# Side-chain replacements in a nanobody against a bacterial DUF3768 domain-containing protein

Target, a bacterial DUF3768 domain-containing protein: MLTTHNPAKIAALNDAARKSFSGCRVYMTPGVQALYQTQAIAARVQAYDDFNQRNDPYGEHDFGSFEFCGETIFWKIEYYDLDFQMHSLDPSDPDITARVLTIMLGHEY

Starting nanobody (VHH): QVQLQESGGGLVQPGGSLRLSCAASGFTFISFDMSWVRQAPGEGREWVSSIRGYSGLKYYADSVKGRFTIARDNVKNTLYLLMDSLKSDDTAVYYCAKPPGFGIDIDLAKYWGQGTQVTVSS

Folding the sequences together gives this model.
Amino acid sequence: MLTTHNPAKIAALNDAARKSFSGCRVYMTPGVQALYQTQAIAARVQAYDDFNQRNDPYGEHDFGSFEFCGETIFWKIEYYDLDFQMHSLDPSDPDITARVLTIMLGHEY
Amino acid sequence: QVQLQESGGGLVQPGGSLRLSCAASGFTFISFDMSWVRQAPGEGREWVSSIRGYSGLKYYADSVKGRFTIARDNVKNTLYLLMDSLKSDDTAVYYCAKPPGFGIDIDLAKYWGQGTQVTVSS
């Protein structure tokens, strides 16, 4: 049981995974793949830095949205246990957390 | 299919209290952030409060901090908004929403209930 929530540590782990696509599983939805621009979209996700108090009020850096060629793109990081059976007990602990990064169109969630 | 149904609205005097409920079905409730959003007559939609999936971390608009409490029951798949110290400015239709991610930008949300009316008048 955590006695203090540590969003800065979670954000650092999320940023590292998002920027490198290492330390997470990366999925692109069929809608995103159908744009035939997966490398460009991936680059925009990796470079994303538009976090503020309105779109990321707790500072975890786990969701973002941007426009690409007239489409709304969402990306989202979810935290699982290492066996992908349940949500992680502590997303700030990479030894027990598997991260999944999903890139999707705005209407696919 | 995602279904959201609000209830618990009504007419109250200033300073009164209400508890809103939102019955959710058609998705794995615990895994999603949930939000309350309100719309006063002739106004745009205003984000009120959100609660994270799993962790249950809670967030509030400045206009309702200290007066409203968001809660979820992940066994009953029900979202709540406990409203205290109600003011005439709180008069609105209150909606339950399932947004795509955590944040106060409600324009991104696709799934909404039909709303429940809250009226605060002396």

The target site combined strand residues, including Phe63, Phe74 and Lys76, with loops bearing Arg54, Pro57, Tyr58, Glu60, Asp62, His87, His107 and Tyr109. The binder's CDR2 loop met target Tyr58, His87 and the acidic pair, while CDR3 reached from target Arg54 across the phenylalanines to Tyr109. Numbering is sequential along each chain and follows no antibody scheme.

All structures and effects on binding described here were computed, and none was measured. Each variant was made from, and compared with, the best design up to that point, called the parent.

## Leu108Phe and Tyr111Arg

Together, Leu108Phe and Tyr111Arg greatly reduced predicted binding. In the parent's CDR3, Leu108 had rested on target Phe63, and Tyr111 on target Tyr109. The variant could not be placed reliably, so crowding by the new phenylalanine and loss of aromatic packing were only possible causes.

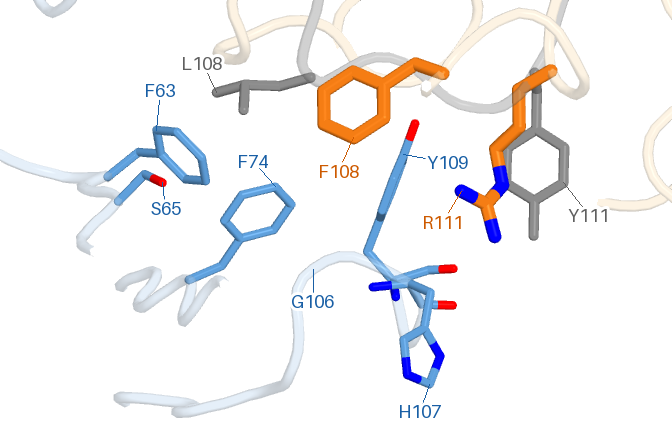
Leu108Phe and Tyr111Arg overlaid on the parent's pose near target Phe63, Phe74 and Tyr109, with old side chains gray, new ones orange and target residues blue. The close-ups each come from a single predicted structure, whose polar contacts are dashed; only those that persist from model to model count as bonds in the text.

## Tyr54Phe and Pro100Val

Tyr54Phe with Pro100Val was predicted to be very harmful. Binder Tyr54, in CDR2, had lain against target His87. Binder Pro100, in CDR3, had nestled among target Phe63, Phe74 and Tyr109, its backbone hydrogen-bonded to Lys76. Valine lacks the ring that restrains proline's backbone, which may have mattered, but no dependable pose emerged and neither replacement was tested alone.

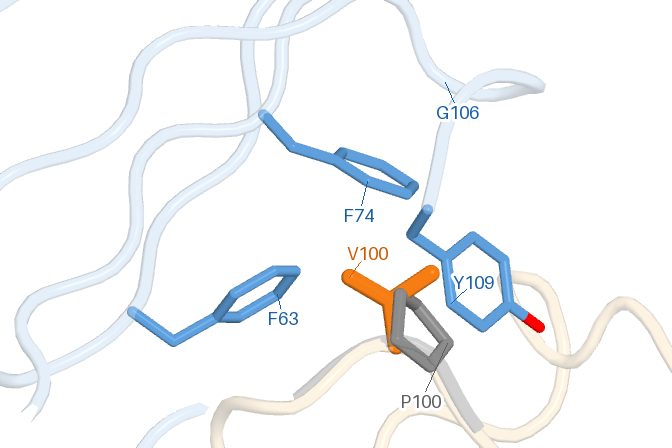
Pro100Val overlaid on the parent's pose beside target Phe63, Phe74 and Tyr109.

## Leu108Lys

Leu108Lys was expected to hurt binding. It put a charged side chain where leucine had covered target Phe63. The new pose was uncertain, but the result suggested that this aromatic surface preferred a nonpolar partner.

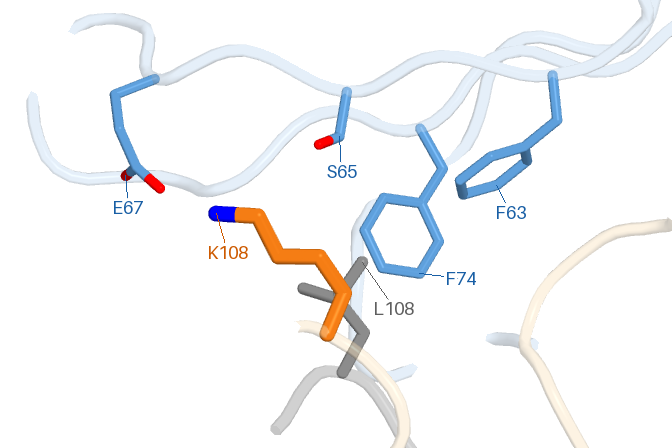
Leu108Lys with target Phe63, Ser65, Glu67 and Phe74.

## Asp105Tyr and Lys110Tyr

Predicted binding fell sharply with Asp105Tyr and Lys110Tyr, both in CDR3. Binder Asp105 had only grazed target Arg54, whereas binder Lys110 had hydrogen-bonded to the backbone of target His107 and held target Tyr109 through packing and a backbone hydrogen bond. The bulky rings may have fitted poorly, though no trustworthy pose was available to show it.

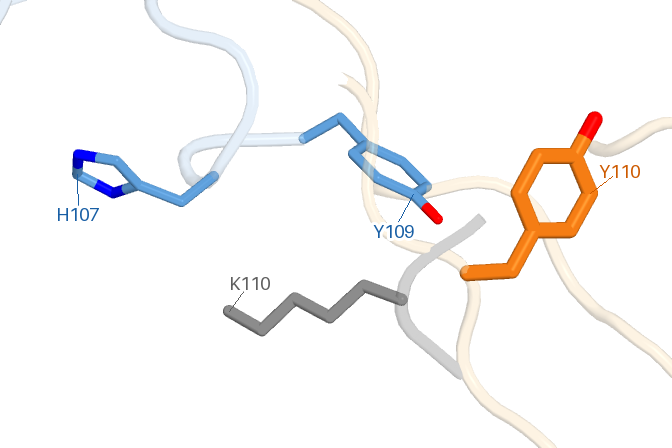
Lys110Tyr overlaid on the parent's pose near target His107 and Tyr109.

## Leu57Ala and Phe102Gly

Leu57Ala with Phe102Gly greatly improved predicted binding, and this variant became the parent. In CDR2, Leu57 had contacted target His5 and Tyr58, while alanine made no lasting contact. In CDR3, Phe102 had pressed on target Pro57, while glycine only brushed Pro57 and Tyr58. Binder Ile104 now packed against target Pro57. Removing bulk at one or both positions may have let the binder settle better around this target loop.

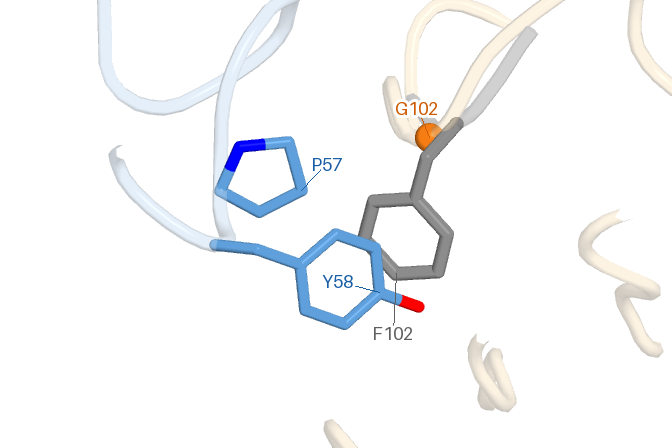
Phe102Gly beside target Pro57 and Tyr58.

## Arg52Lys and Gly102Phe

Arg52Lys and Gly102Phe were predicted to diminish binding severely. Binder Arg52, in CDR2, had formed salt bridges with target Glu60 and Asp62 and leaned on Tyr58. Lysine keeps the charge but lacks arginine's broad hydrogen-bonding group, and phenylalanine restored bulk where glycine had skimmed target Pro57 and Tyr58. Either could have been responsible, and the variant's placement was unreliable.

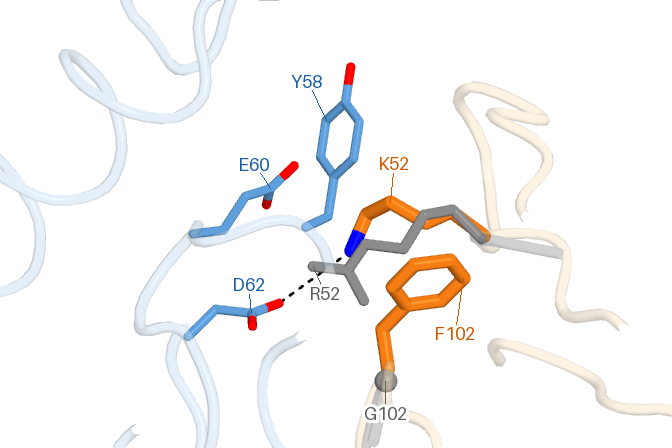
Arg52Lys and Gly102Phe with target Tyr58, Glu60 and Asp62.

## Lys58Thr

Lys58Thr, in CDR2, was predicted to boost binding and was carried forward. Lysine had made no persistent target contact, and threonine only just reached target Tyr58. However, binder Ser50 gained a backbone hydrogen bond to that tyrosine and binder Ala57 packed against it, while binder Ile104 left target Pro57. The benefit therefore seemed indirect, perhaps from the branched threonine adjusting the local backbone.

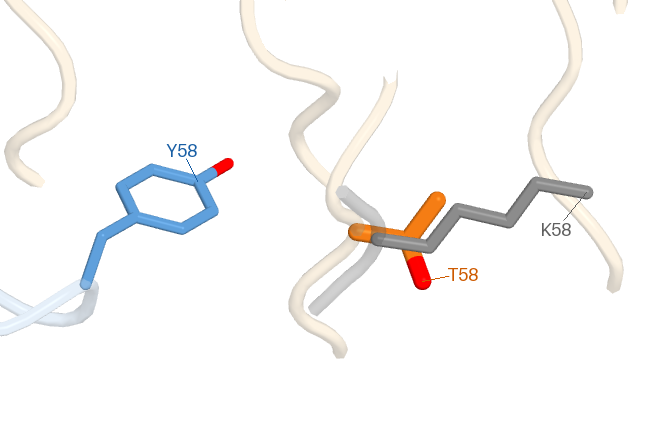
Lys58Thr near target Tyr58.

## Phe32Tyr and Gly102Leu

Phe32Tyr plus Gly102Leu was expected to hurt binding badly. In CDR1, Phe32 had lightly touched target Lys76 and Tyr109, and tyrosine kept only the touch on Lys76. Binder Leu102 packed against target Tyr58 more fully than glycine had. Added contact was thus no guarantee of benefit, and glycine's small size or flexibility may have been worth more.

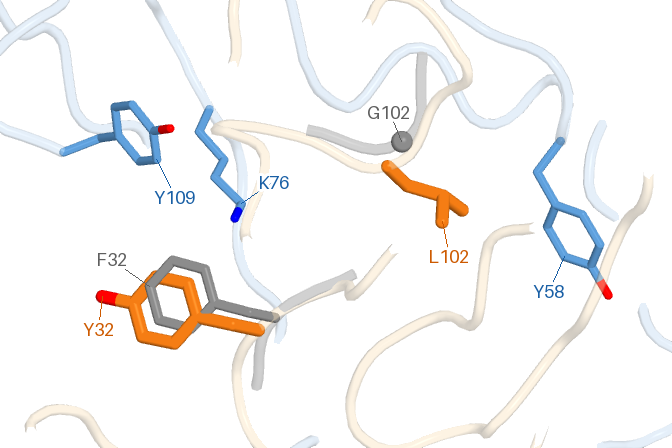
Gly102Leu and Phe32Tyr with target Tyr58, Lys76 and Tyr109.

## Tyr59Gly and Gly103Asp

With Tyr59Gly and Gly103Asp, predicted binding was much reduced. In CDR2, Tyr59 had hydrogen-bonded to target Gln53 and covered Pro57 and Tyr58, which glycine scarcely reached. In CDR3, Gly103 had skimmed target Arg54, Asn55 and Pro57, whereas aspartate pressed on Asn55 and Phe63. Hydrogen bonds from binder Ser50 and Tyr111 also disappeared. Lost packing and a charge against an aromatic ring were both plausible costs.

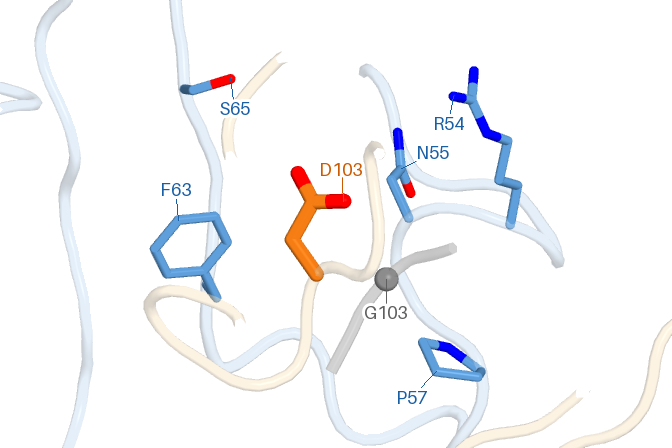
Gly103Asp with target Arg54, Asn55, Pro57 and Phe63.

## Tyr54Arg

On its own, Tyr54Arg was predicted to be highly harmful. The tyrosine ring had lain on target His87, but arginine made only glancing contact with target Tyr80 and His87. The binder shifted, forming other contacts with target Pro57 and Tyr58 while its Ala57 lost target Tyr58 and its Tyr59 lost target Pro57. The ring had probably helped to set the binder's orientation.

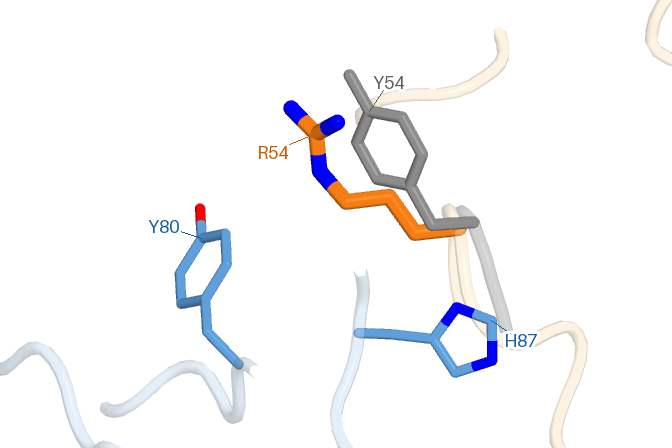
Tyr54Arg near target Tyr80 and His87, with the parent overlaid on the new pose.

## Gly102Ser and Lys110Ser

Gly102Ser combined with Lys110Ser strongly reduced predicted binding. Binder Ser102 went beyond glycine's light touch, hydrogen-bonding to the backbone of target Arg54 and packing against Pro57 and Tyr58. Binder Ser110 lost lysine's hold on target His107 and Tyr109, although other residues gained contacts with that tyrosine. Binder Ser50, Ala57 and Tyr59 all lost contacts with target Tyr58, which may have outweighed the gains.

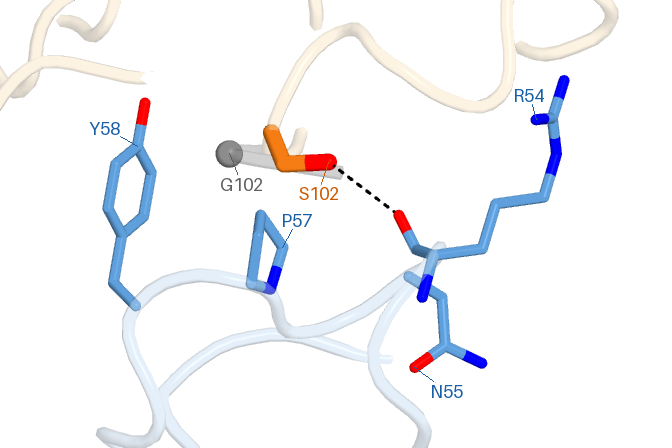
Gly102Ser with target Arg54, Asn55, Pro57 and Tyr58.

## Gly103Glu and Tyr111Arg

Gly103Glu and Tyr111Arg were predicted to diminish binding greatly. Like aspartate earlier, glutamate lay against target Asn55 and Phe63. Binder Tyr111 had packed against target Tyr109 and hydrogen-bonded to its backbone, whereas arginine hardly met it. Both replacements brought charge toward aromatic surfaces, a possible mismatch, but their effects could not be separated.

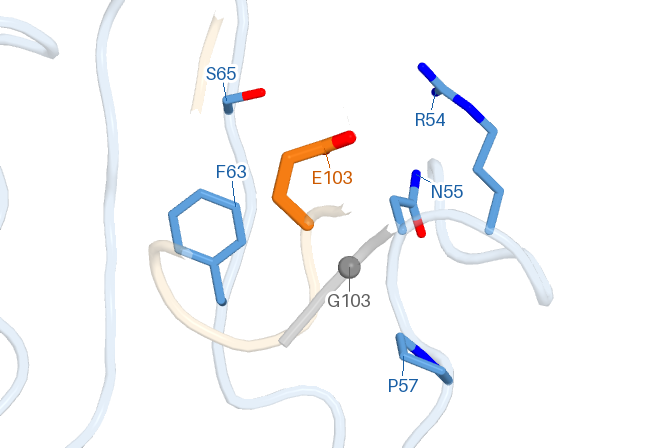
Gly103Glu with target Arg54, Asn55, Pro57 and Phe63.

## Ile104Tyr

A large drop in predicted binding followed Ile104Tyr. Isoleucine had packed against target Arg54, with a hydrogen bond joining their backbones. Tyrosine lay on target Phe63 instead, and the binder moved, rearranging its contacts with target Pro57 and Tyr58. The larger ring apparently could not preserve the backbone pairing.

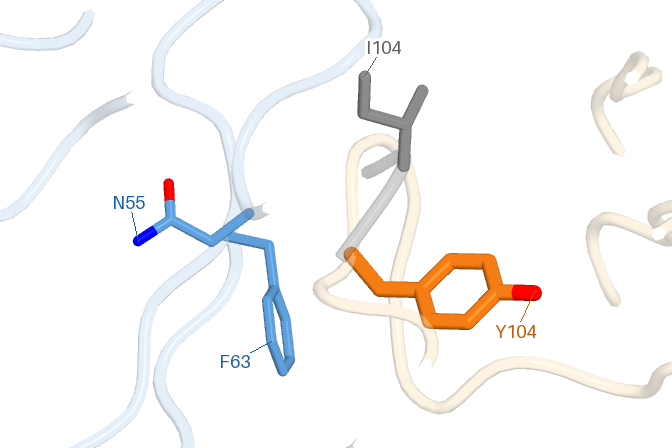
Ile104Tyr near target Asn55 and Phe63, with the parent overlaid on the new pose.

## Gly102Ser and Ile104Arg

Gly102Ser with Ile104Arg was predicted to be harmful. Serine rested on target Pro57, which glycine had only brushed. Arginine packed against target Arg54 and Pro57 but lacked isoleucine's backbone hydrogen bond, and binder Ser50 lost its bond to target Tyr58. The missing bonds, or the meeting of like charges, may have offset the added packing.

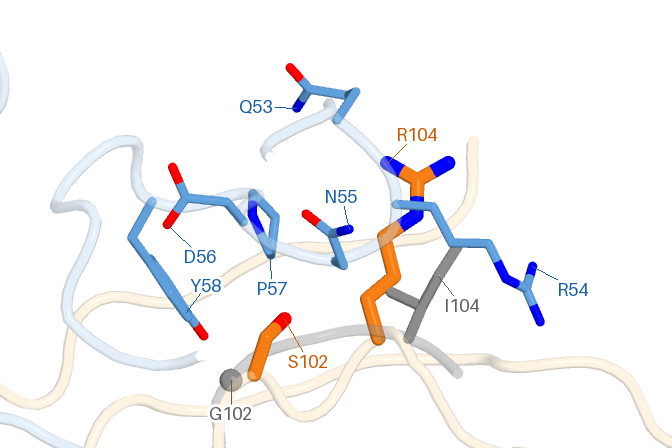
Ile104Arg and Gly102Ser beside the target stretch from Gln53 to Tyr58.

## Tyr59Ile and Ala109Tyr

Tyr59Ile and Ala109Tyr together were expected to help binding, and both entered the parent. Isoleucine kept the packing against target Pro57 and Tyr58 without tyrosine's hydrogen bond to target Gln53. At binder position 109, in CDR3, tyrosine merely grazed the target's own Tyr109, as alanine had. Binder Ser50 lost its hydrogen bond to target Tyr58. These contacts did not explain the gain, but suggested that neither bond was essential.

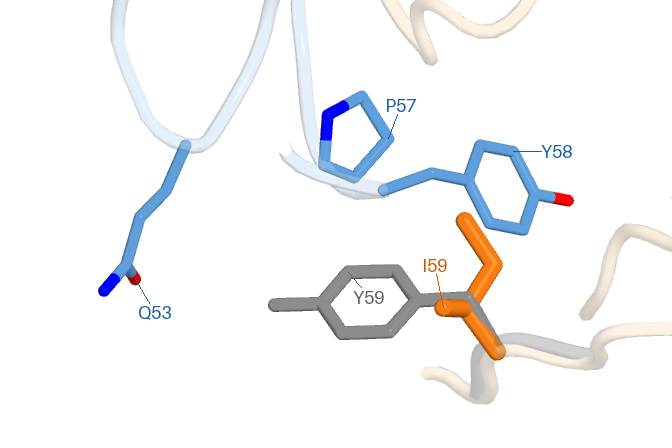
Tyr59Ile with target Gln53, Pro57 and Tyr58.

## Lys110Ser

Lys110Ser left predicted binding essentially unchanged, and the parent was retained. Serine gave up lysine's contacts with target His107 but kept the packing and backbone hydrogen bond with target Tyr109, against which binder Lys98 now also packed. The lysine side chain therefore seemed dispensable. This cast suspicion on Gly102Ser in the earlier pairing with Lys110Ser, although the parents differed.

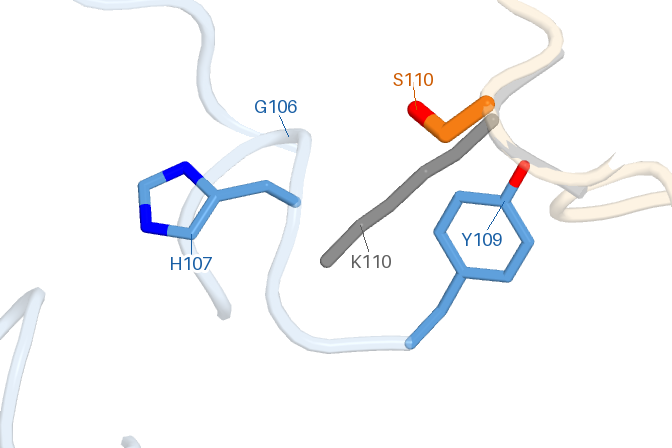
Lys110Ser with target Gly106, His107 and Tyr109.

## The resulting design

The best design overall carried Leu57Ala, Lys58Thr, Tyr59Ile, Phe102Gly and Ala109Tyr. Its interface was modelled with confidence, and its predicted binding was greatly improved over the start.

Its sequence: QVQLQESGGGLVQPGGSLRLSCAASGFTFISFDMSWVRQAPGEGREWVSSIRGYSGATIYADSVKGRFTIARDNVKNTLYLLMDSLKSDDTAVYYCAKPPGGGIDIDLYKYWGQGTQVTVSS

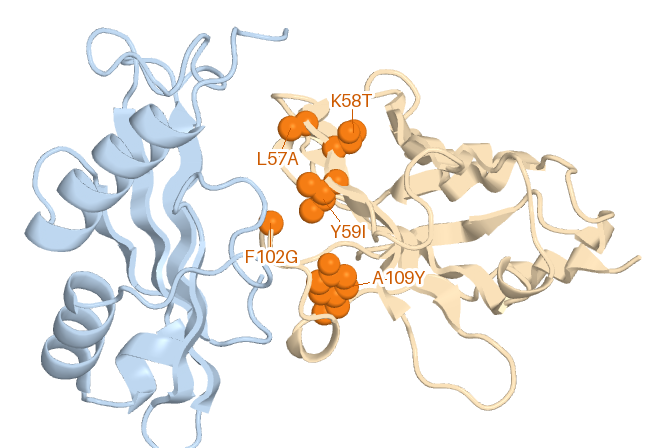
The whole final complex, with the target pale blue, the binder pale orange and side chains differing from the start as orange spheres.

## What this target wants from a binder

In CDR2, the predictions favored designs with Arg52 bridging target Glu60 and Asp62, an aromatic Tyr54 on target His87, and a hydrophobic side chain at 59 over target Pro57 and Tyr58. Between them, threonine was preferred to lysine at binder position 58, next to a small Ala57.

In CDR3, the favored designs kept Pro100 and a nonpolar Leu108 at the target's phenylalanine patch, and Ile104 paired by its backbone with target Arg54. They held target Tyr109 with the ring of binder Tyr111 and backbone hydrogen bonds from binder positions 98 and 110, the latter accepting lysine or serine.

Single replacements argued against arginine at binder position 54, tyrosine at 104 and lysine at 108. With less certainty, since the evidence came from paired replacements, the predictions also favored glycine at binder positions 102 and 103 and disfavored arginine at 111.